The target is the UPF0102 protein DF427_08885 from a Moraxellaceae bacterium.

Target sequence: MEWQPPFSPPSLPDRQQAGAEAELSARHHLEQHGCQFVCANYRSRRGEIDLVMTHHNRLLFIEVRMRRHEAFGGAAGSITYAKQQKVIACARAFLHHHPQFYNHDCRFDVVTLQRLQHSWQIDWLPDAFTT

Starting nanobody, numbered sequentially along the chain: DVQLVESGGGLVQPGGSLRLSCAASGRTDDIYMMGWFRQAPGKAREFVVAILLDDGKNDAVSLEGRFTISRDNAKNTVYLQINSLRPEDTAVYYCASSEYYVEGEAPLASSYDYWGQGTLVTVSS

Co-folded model of the target and the binder:
Amino acid sequence: MEWQPPFSPPSLPDRQQAGAEAELSARHHLEQHGCQFVCANYRSRRGEIDLVMTHHNRLLFIEVRMRRHEAFGGAAGSITYAKQQKVIACARAFLHHHPQFYNHDCRFDVVTLQRLQHSWQIDWLPDAFTT
Amino acid sequence: DVQLVESGGGLVQPGGSLRLSCAASGRTDDIYMMGWFRQAPGKAREFVVAILLDDGKNDAVSLEGRFTISRDNAKNTVYLQINSLRPEDTAVYYCASSEYYVEGEAPLASSYDYWGQGTLVTVSS
């Protein structure tokens, strides 16, 4: 009998592993700046959210983006309107299923990461888009 | 609302196999994950396997390889195949569904919105 790994299928190419490393680095960065972890990789029919965290009494829906050579965290740290709408729809689904956050103010942030020789350049962009 | 109906339980011999079915009806368009749990007498409910119903990928999370889950999209039905049955597999098996998935949380009963009535599997000794 062949054994199947539990949960997800086997790891995809290095890109997927690098994405998971980037998300963990983003989480740790935000924790060091006073954020508290809620969950990662929330998925529904409406869309996906990379990270959900709190900061004081604010609920943060965070898109994590890894850059190769672009200055994503520079003058234009934006994501497409279509992606924004999917994240917003998914956040509404999250709130529907997590009523403990009903009274939290919500914000949509972006964290960009660029791999440097021995570390990450991490930029936290609060309030990157609104509803 | 979603209604889940399990079937296929019964009495089986050790080393045998059994296939359980869970048919979903009602408001099924938003189902994102379906799973199986079991509860033996006097024990806590235990996660067995789950499947994600996203974009035809049908990713699965399983307790161990004797349990496999599959899906029939045309019938809104998922199946639990149990192989190499042991007396310890005796339990009521419950189907559950959720409109969402959080990484690492498929084994948590609190992640599921709707539950079936259960189907009894008895493995004789």

All structures here are predicted, and every outcome is computed from their interfaces rather than measured.

The first mutant makes three substitutions in the nanobody: G to E at position 56, V to I at position 102 and E to Q at position 105. It is expected to be a stronger binder than the starting design and becomes the running best, with all three carried forward. In CDR3, V102 rests against the target's Y42, and the longer I102 reaches the target's C39 as well. Positions 56 (CDR2) and 105 (CDR3) make no lasting contact before or after. Extra hydrophobic packing is a plausible source of the gain, but the pose also moves, and no substitution can be credited alone.

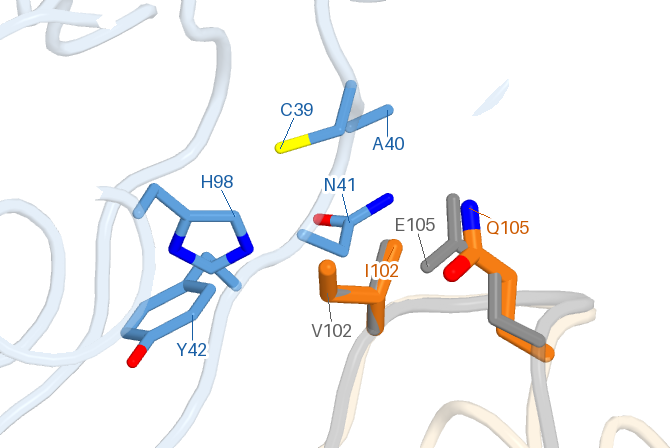
V102I and E105Q near the target's C39, Y42 and H98, with old side chains in gray, new ones in orange and target residues in blue. Throughout, dashed lines are the polar contacts of just the one model drawn; some don't hold up in repeat predictions, and the text doesn't count them.

Changing Y to W at position 101, in CDR3, leaves the score about level, and Y101 stays. Both residues lie against the target's R43 and form a backbone-to-backbone hydrogen bond with it. The larger indole also touches the target's N41, while the binder's P107 and L108 pick up the target's W3. These additions bring no clear benefit, which suggests that tyrosine already supplies what is useful here.

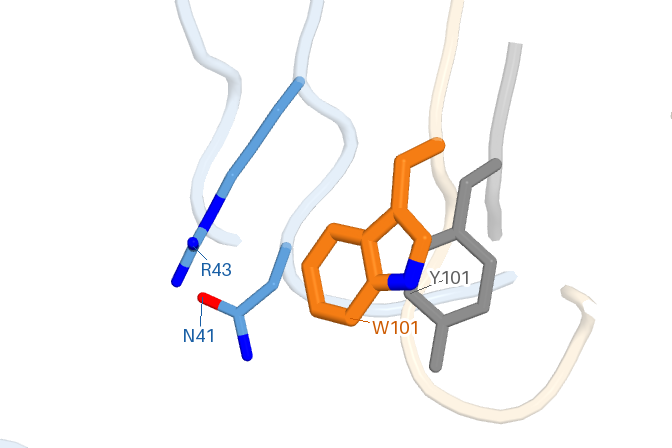
Y101W beside the target's N41 and R43.

A mutant combining D to S at position 29, I to R at position 102 and D to S at position 113 is expected to bind about as well as the running best, and is not kept. R102 preserves the packing on the target's C39 and Y42, adds packing on H98, and hydrogen bonds to H98 and the backbone of V38. Its long aliphatic stem can apparently stand in for a hydrophobic residue. Position 29, in CDR1, only grazes the target's R45 either way, and position 113, in CDR3, loses a faint contact with H97. The new hydrogen bonds may merely repay the cost of desolvating arginine, or the substitutions may offset one another.

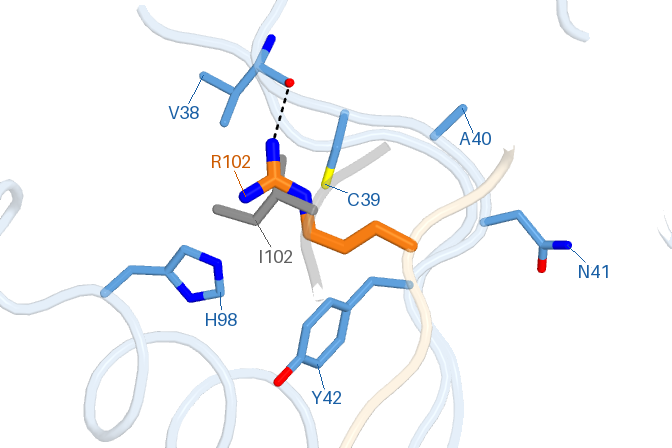
I102R among the target's V38, C39, Y42 and H98.

With K to T at position 57, predicted binding is essentially unchanged, so K57 remains. Neither side chain at this CDR2 position holds a contact with the target. The pose moves, but the lysine's length and charge seem to matter little.

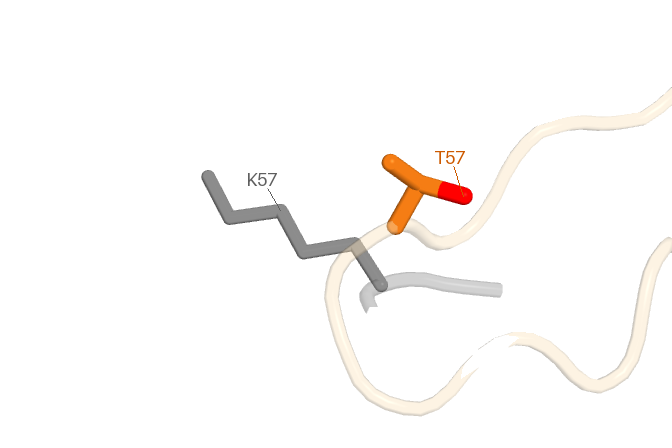
K57T, with no target residue near enough to be drawn.

Substituting L to Y at position 52 gives a mutant that is far inferior by the score, and it is dropped. L52, in CDR2, only brushes the target's R43, and Y52 has no stable contact in the altered pose. So small a loss does not explain the result. One possibility is that the bulky ring disturbs the neighbouring loops, including the binder's L53, which hydrogen bonds to the target's R45 through the backbone.

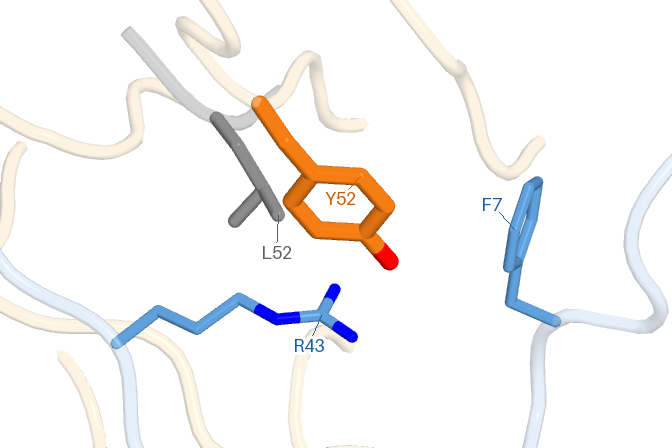
L52Y near the target's F7 and R43.

The mutant with Y to S at position 100 is expected to be a much weaker binder and is set aside. In CDR3, the ring of Y100 lies against three target residues, Y42, H97 and H98. Serine retains only Y42, and the binder settles differently, with its L52 now touching the target's L12. A broad aromatic side chain probably bridges the target's strand and the two histidines in a way that a small polar one cannot.

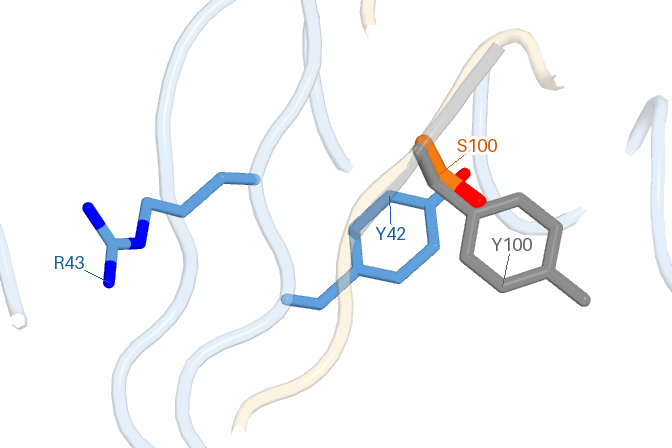
Y100S near the target's Y42 and R43, with the old binder laid onto the new pose.

Together, D to E at position 29, D to Y at position 55 and Y to I at position 101 prove inferior by the score, and none is carried forward. In CDR2, D55 forms a salt bridge with the target's R45, which Y55 replaces with a hydrogen bond and packing. I101 keeps both the backbone hydrogen bond and the packing with the target's R43, and position 29 stays marginal. The pose shifts, bringing the binder's L52, V61 and A106 against the target's F7. Losing the charge pair is a reasonable suspect, although losing the ring at 101 could also contribute.

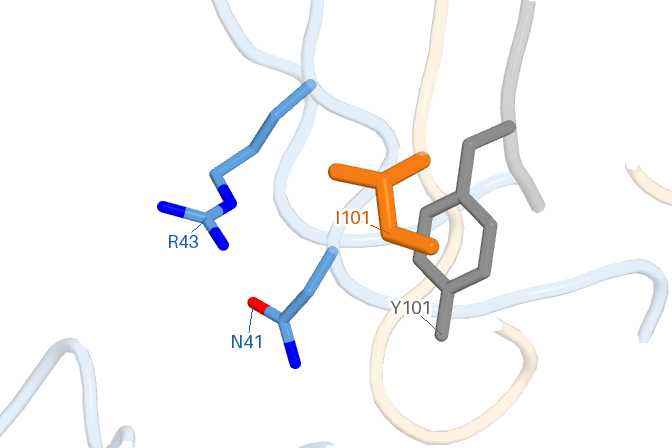
Y101I beside the target's N41 and R43.

After E to T at position 103, the nanobody is expected to be a far weaker binder, so E103 is retained. This CDR3 glutamate pairs its backbone with the target's A40 and N41, and also makes a further hydrogen bond and packs with N41. Threonine keeps the backbone bond and packing with N41 but loses the other bonds, and the pose changes. It removes a like-charge approach to the target's E23, yet that evidently does not compensate. The hydrogen bonding at this strand edge appears to outweigh the repulsion.

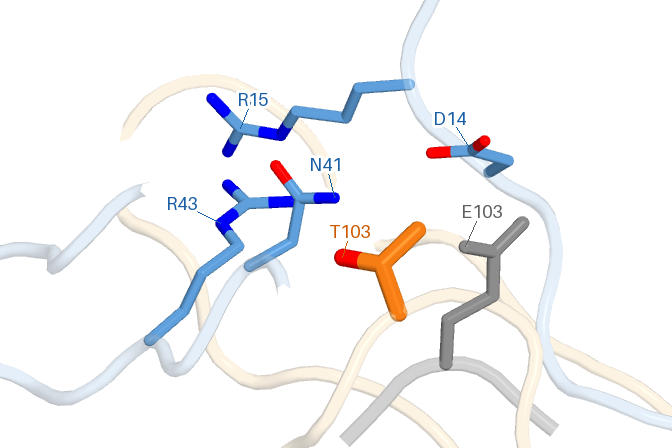
E103T near the target's R15, N41 and R43, with the old binder laid onto the new pose.

Another mutant carries D to E at position 29, Y to R at position 32 and E to D at position 99. It is far inferior by the score and is discarded. No reliable complex is predicted, so only the former contacts can be read. In CDR1, Y32 lies across the target's R43, S44 and R45 and hydrogen bonds to R43, while D29 hardly touches R45. In CDR3, E99 packs against and hydrogen bonds to the target's H97. An arginine placed beside two target arginines may be repelled, and the shorter aspartate may fall short of H97, but these effects cannot be separated.

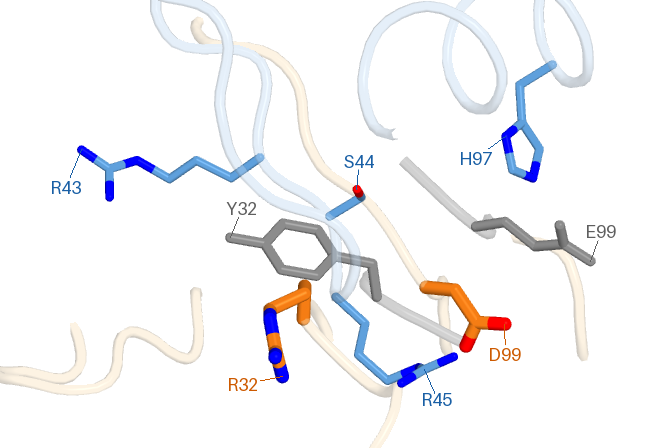
Y32R and E99D with the target's R43, S44, R45 and H97.

Combining Y to N at position 32, I to F at position 102 and E to S at position 103 yields what is expected to be a much weaker binder, and the running best stands. Here too the pose is uncertain. The mutant gives up the ring that covers the target's R43 to R45, puts a bulkier group where isoleucine meets C39 and Y42, and removes the glutamate that engages A40 and N41. The result with threonine makes position 103 a likely contributor, though any of the three could be involved.

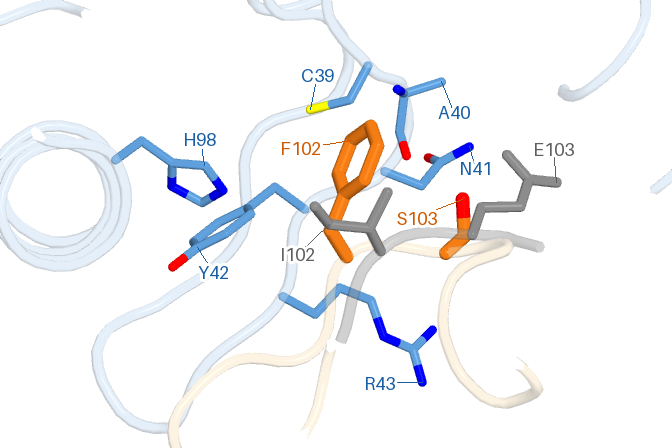
I102F and E103S near the target's C39, N41 and Y42, with the mutant laid onto the earlier design's pose.

On its own, Y to F at position 32 makes no appreciable difference to the score, and Y32 is kept. Phenylalanine loses the hydrogen bond to the target's R43 but preserves the packing across R43, S44 and R45. The hydroxyl therefore looks dispensable. The ring is probably the useful part, which is consistent with the two mutants that lack it.

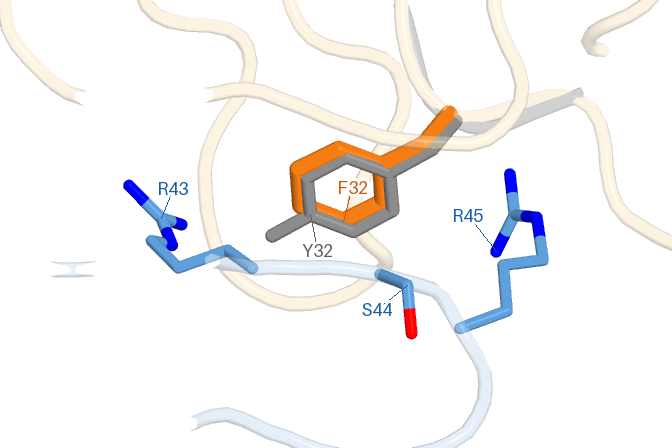
Y32F against the target's R43, S44 and R45.

The substitutions D to T at position 30, D to N at position 55 and E to Y at position 103 make a mutant that is far inferior by the score and is not adopted. It has no dependable predicted pose. In the running best, D30 in CDR1 forms a salt bridge with the target's R46, D55 forms one with R45, and E103 bonds to A40 and N41. Removing three acids that bind an arginine-rich stretch and the strand leading into it plausibly costs too much at once, though their individual shares are unknown.

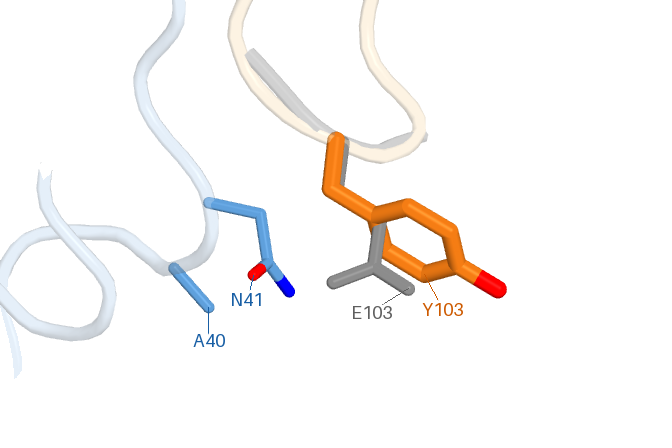
E103Y beside the target's A40 and N41, with the mutant laid onto the earlier design's pose.

With I to L at position 102, the nanobody is expected to be a weaker binder, and isoleucine stays. Both isomers touch the target's C39 and Y42, so the contacts alone do not account for the drop. Isoleucine's beta branch may fit the surface better or favor an extended backbone. Branching is unlikely to be a strict requirement, since arginine is tolerated here alongside two other substitutions.

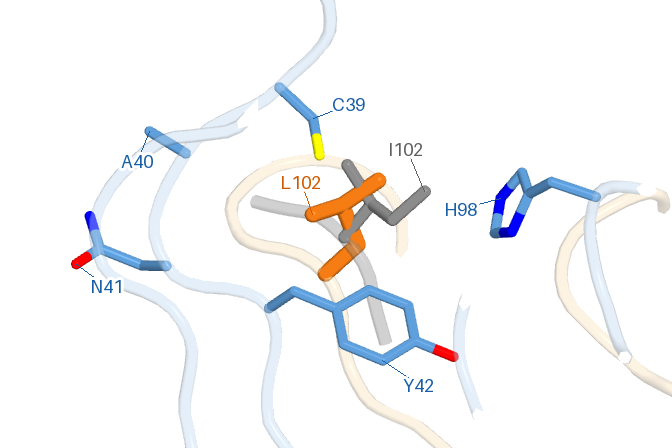
I102L near the target's C39, Y42 and H98.

Changing P to H at position 107 produces a mutant that is superior by the score and becomes the running best. This CDR3 proline has no persistent contact, whereas histidine, in a shifted pose, packs against W3, P9 and P10 in the target's N-terminal loop. A flat imidazole suits tryptophan and proline rings, so this packing may explain the gain. Releasing proline's constraint on the backbone may also help.

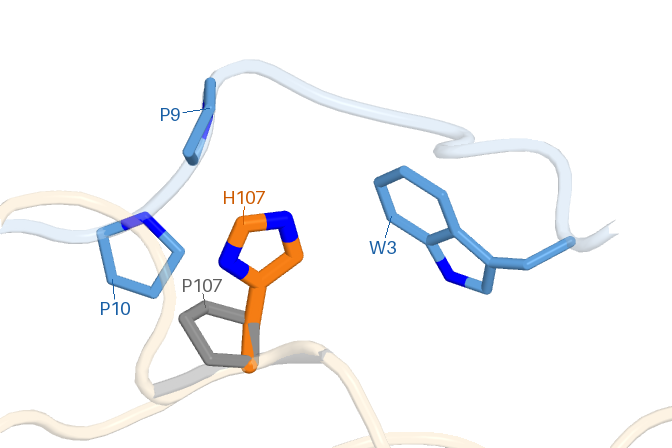
P107H with the target's W3, P9 and P10, with the old binder laid onto the new pose.

The mutant with D to G at position 113 is expected to be a stronger binder and takes over as the running best. D113 only skims the target's H97, and glycine makes no regular contact. Elsewhere, the binder's framework R71 no longer sits close to the target's R45, but that repulsion also disappears with W101, without a gain. The contacts thus leave the result unexplained. Glycine may let the base of CDR3 adjust, which would fit the lack of improvement in the mutant containing serine here.

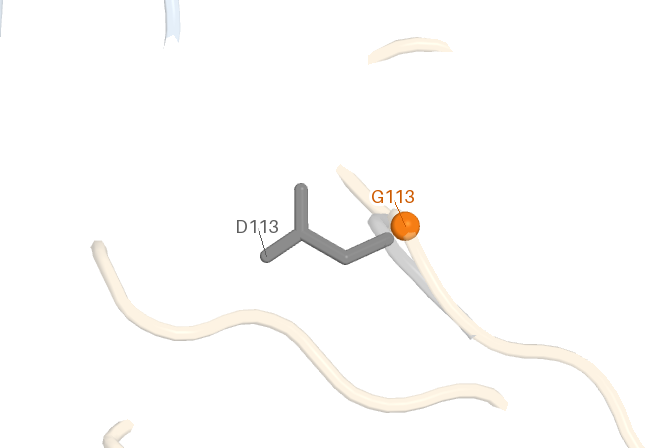
D113G with the old binder laid onto the new pose and no target residue near enough to be drawn.

This is the best design overall, far superior to the start by the score and with a confidently predicted interface. It carries G to E at position 56, V to I at position 102, E to Q at position 105, P to H at position 107 and D to G at position 113.

Final sequence: DVQLVESGGGLVQPGGSLRLSCAASGRTDDIYMMGWFRQAPGKAREFVVAILLDDEKNDAVSLEGRFTISRDNAKNTVYLQINSLRPEDTAVYYCASSEYYIEGQAHLASSYGYWGQGTLVTVSS

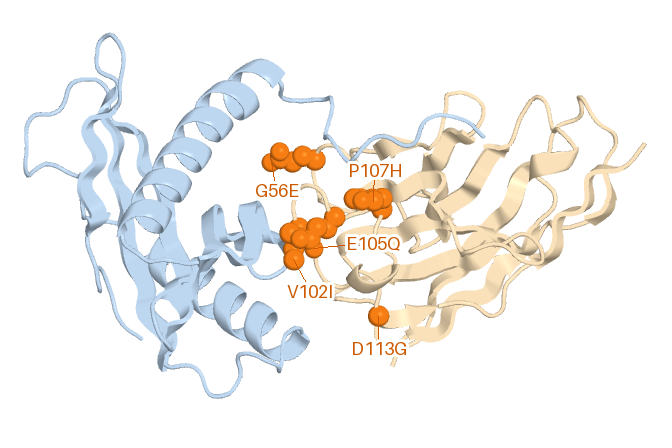
The whole final complex, with the target in pale blue, the binder in pale orange and side chains that differ from the start as orange spheres.

The predictions favor a binder that follows the target from C39 to R46 and also covers H97 and H98. CDR3 carries much of this interface. E99 hydrogen bonds to H97, a large aromatic at 100 spans Y42 and the histidines, Y or W at 101 pairs its backbone with R43, isoleucine at 102 covers C39 and Y42, and glutamate at 103 bonds to A40 and N41. Against the target's arginines, the favored arrangement is Y or F at 32, acids at 30 and 55 facing R46 and R45, and backbone hydrogen bonds from I31 and L53 to R45, although these two acids are never tested singly.

At the periphery, the predictions favor histidine at 107 and glycine at 113. H107's packing is not among the final model's steady contacts, where the framework's V61 and L63 meet the target's F7 and W3, so its role is less certain. The clearest substitutions to avoid are tyrosine at 52, serine at 100, threonine at 103 and, less severely, leucine at 102. Combinations that remove the ring at 32 or the salt bridges to the target's arginines also fare poorly in the predictions.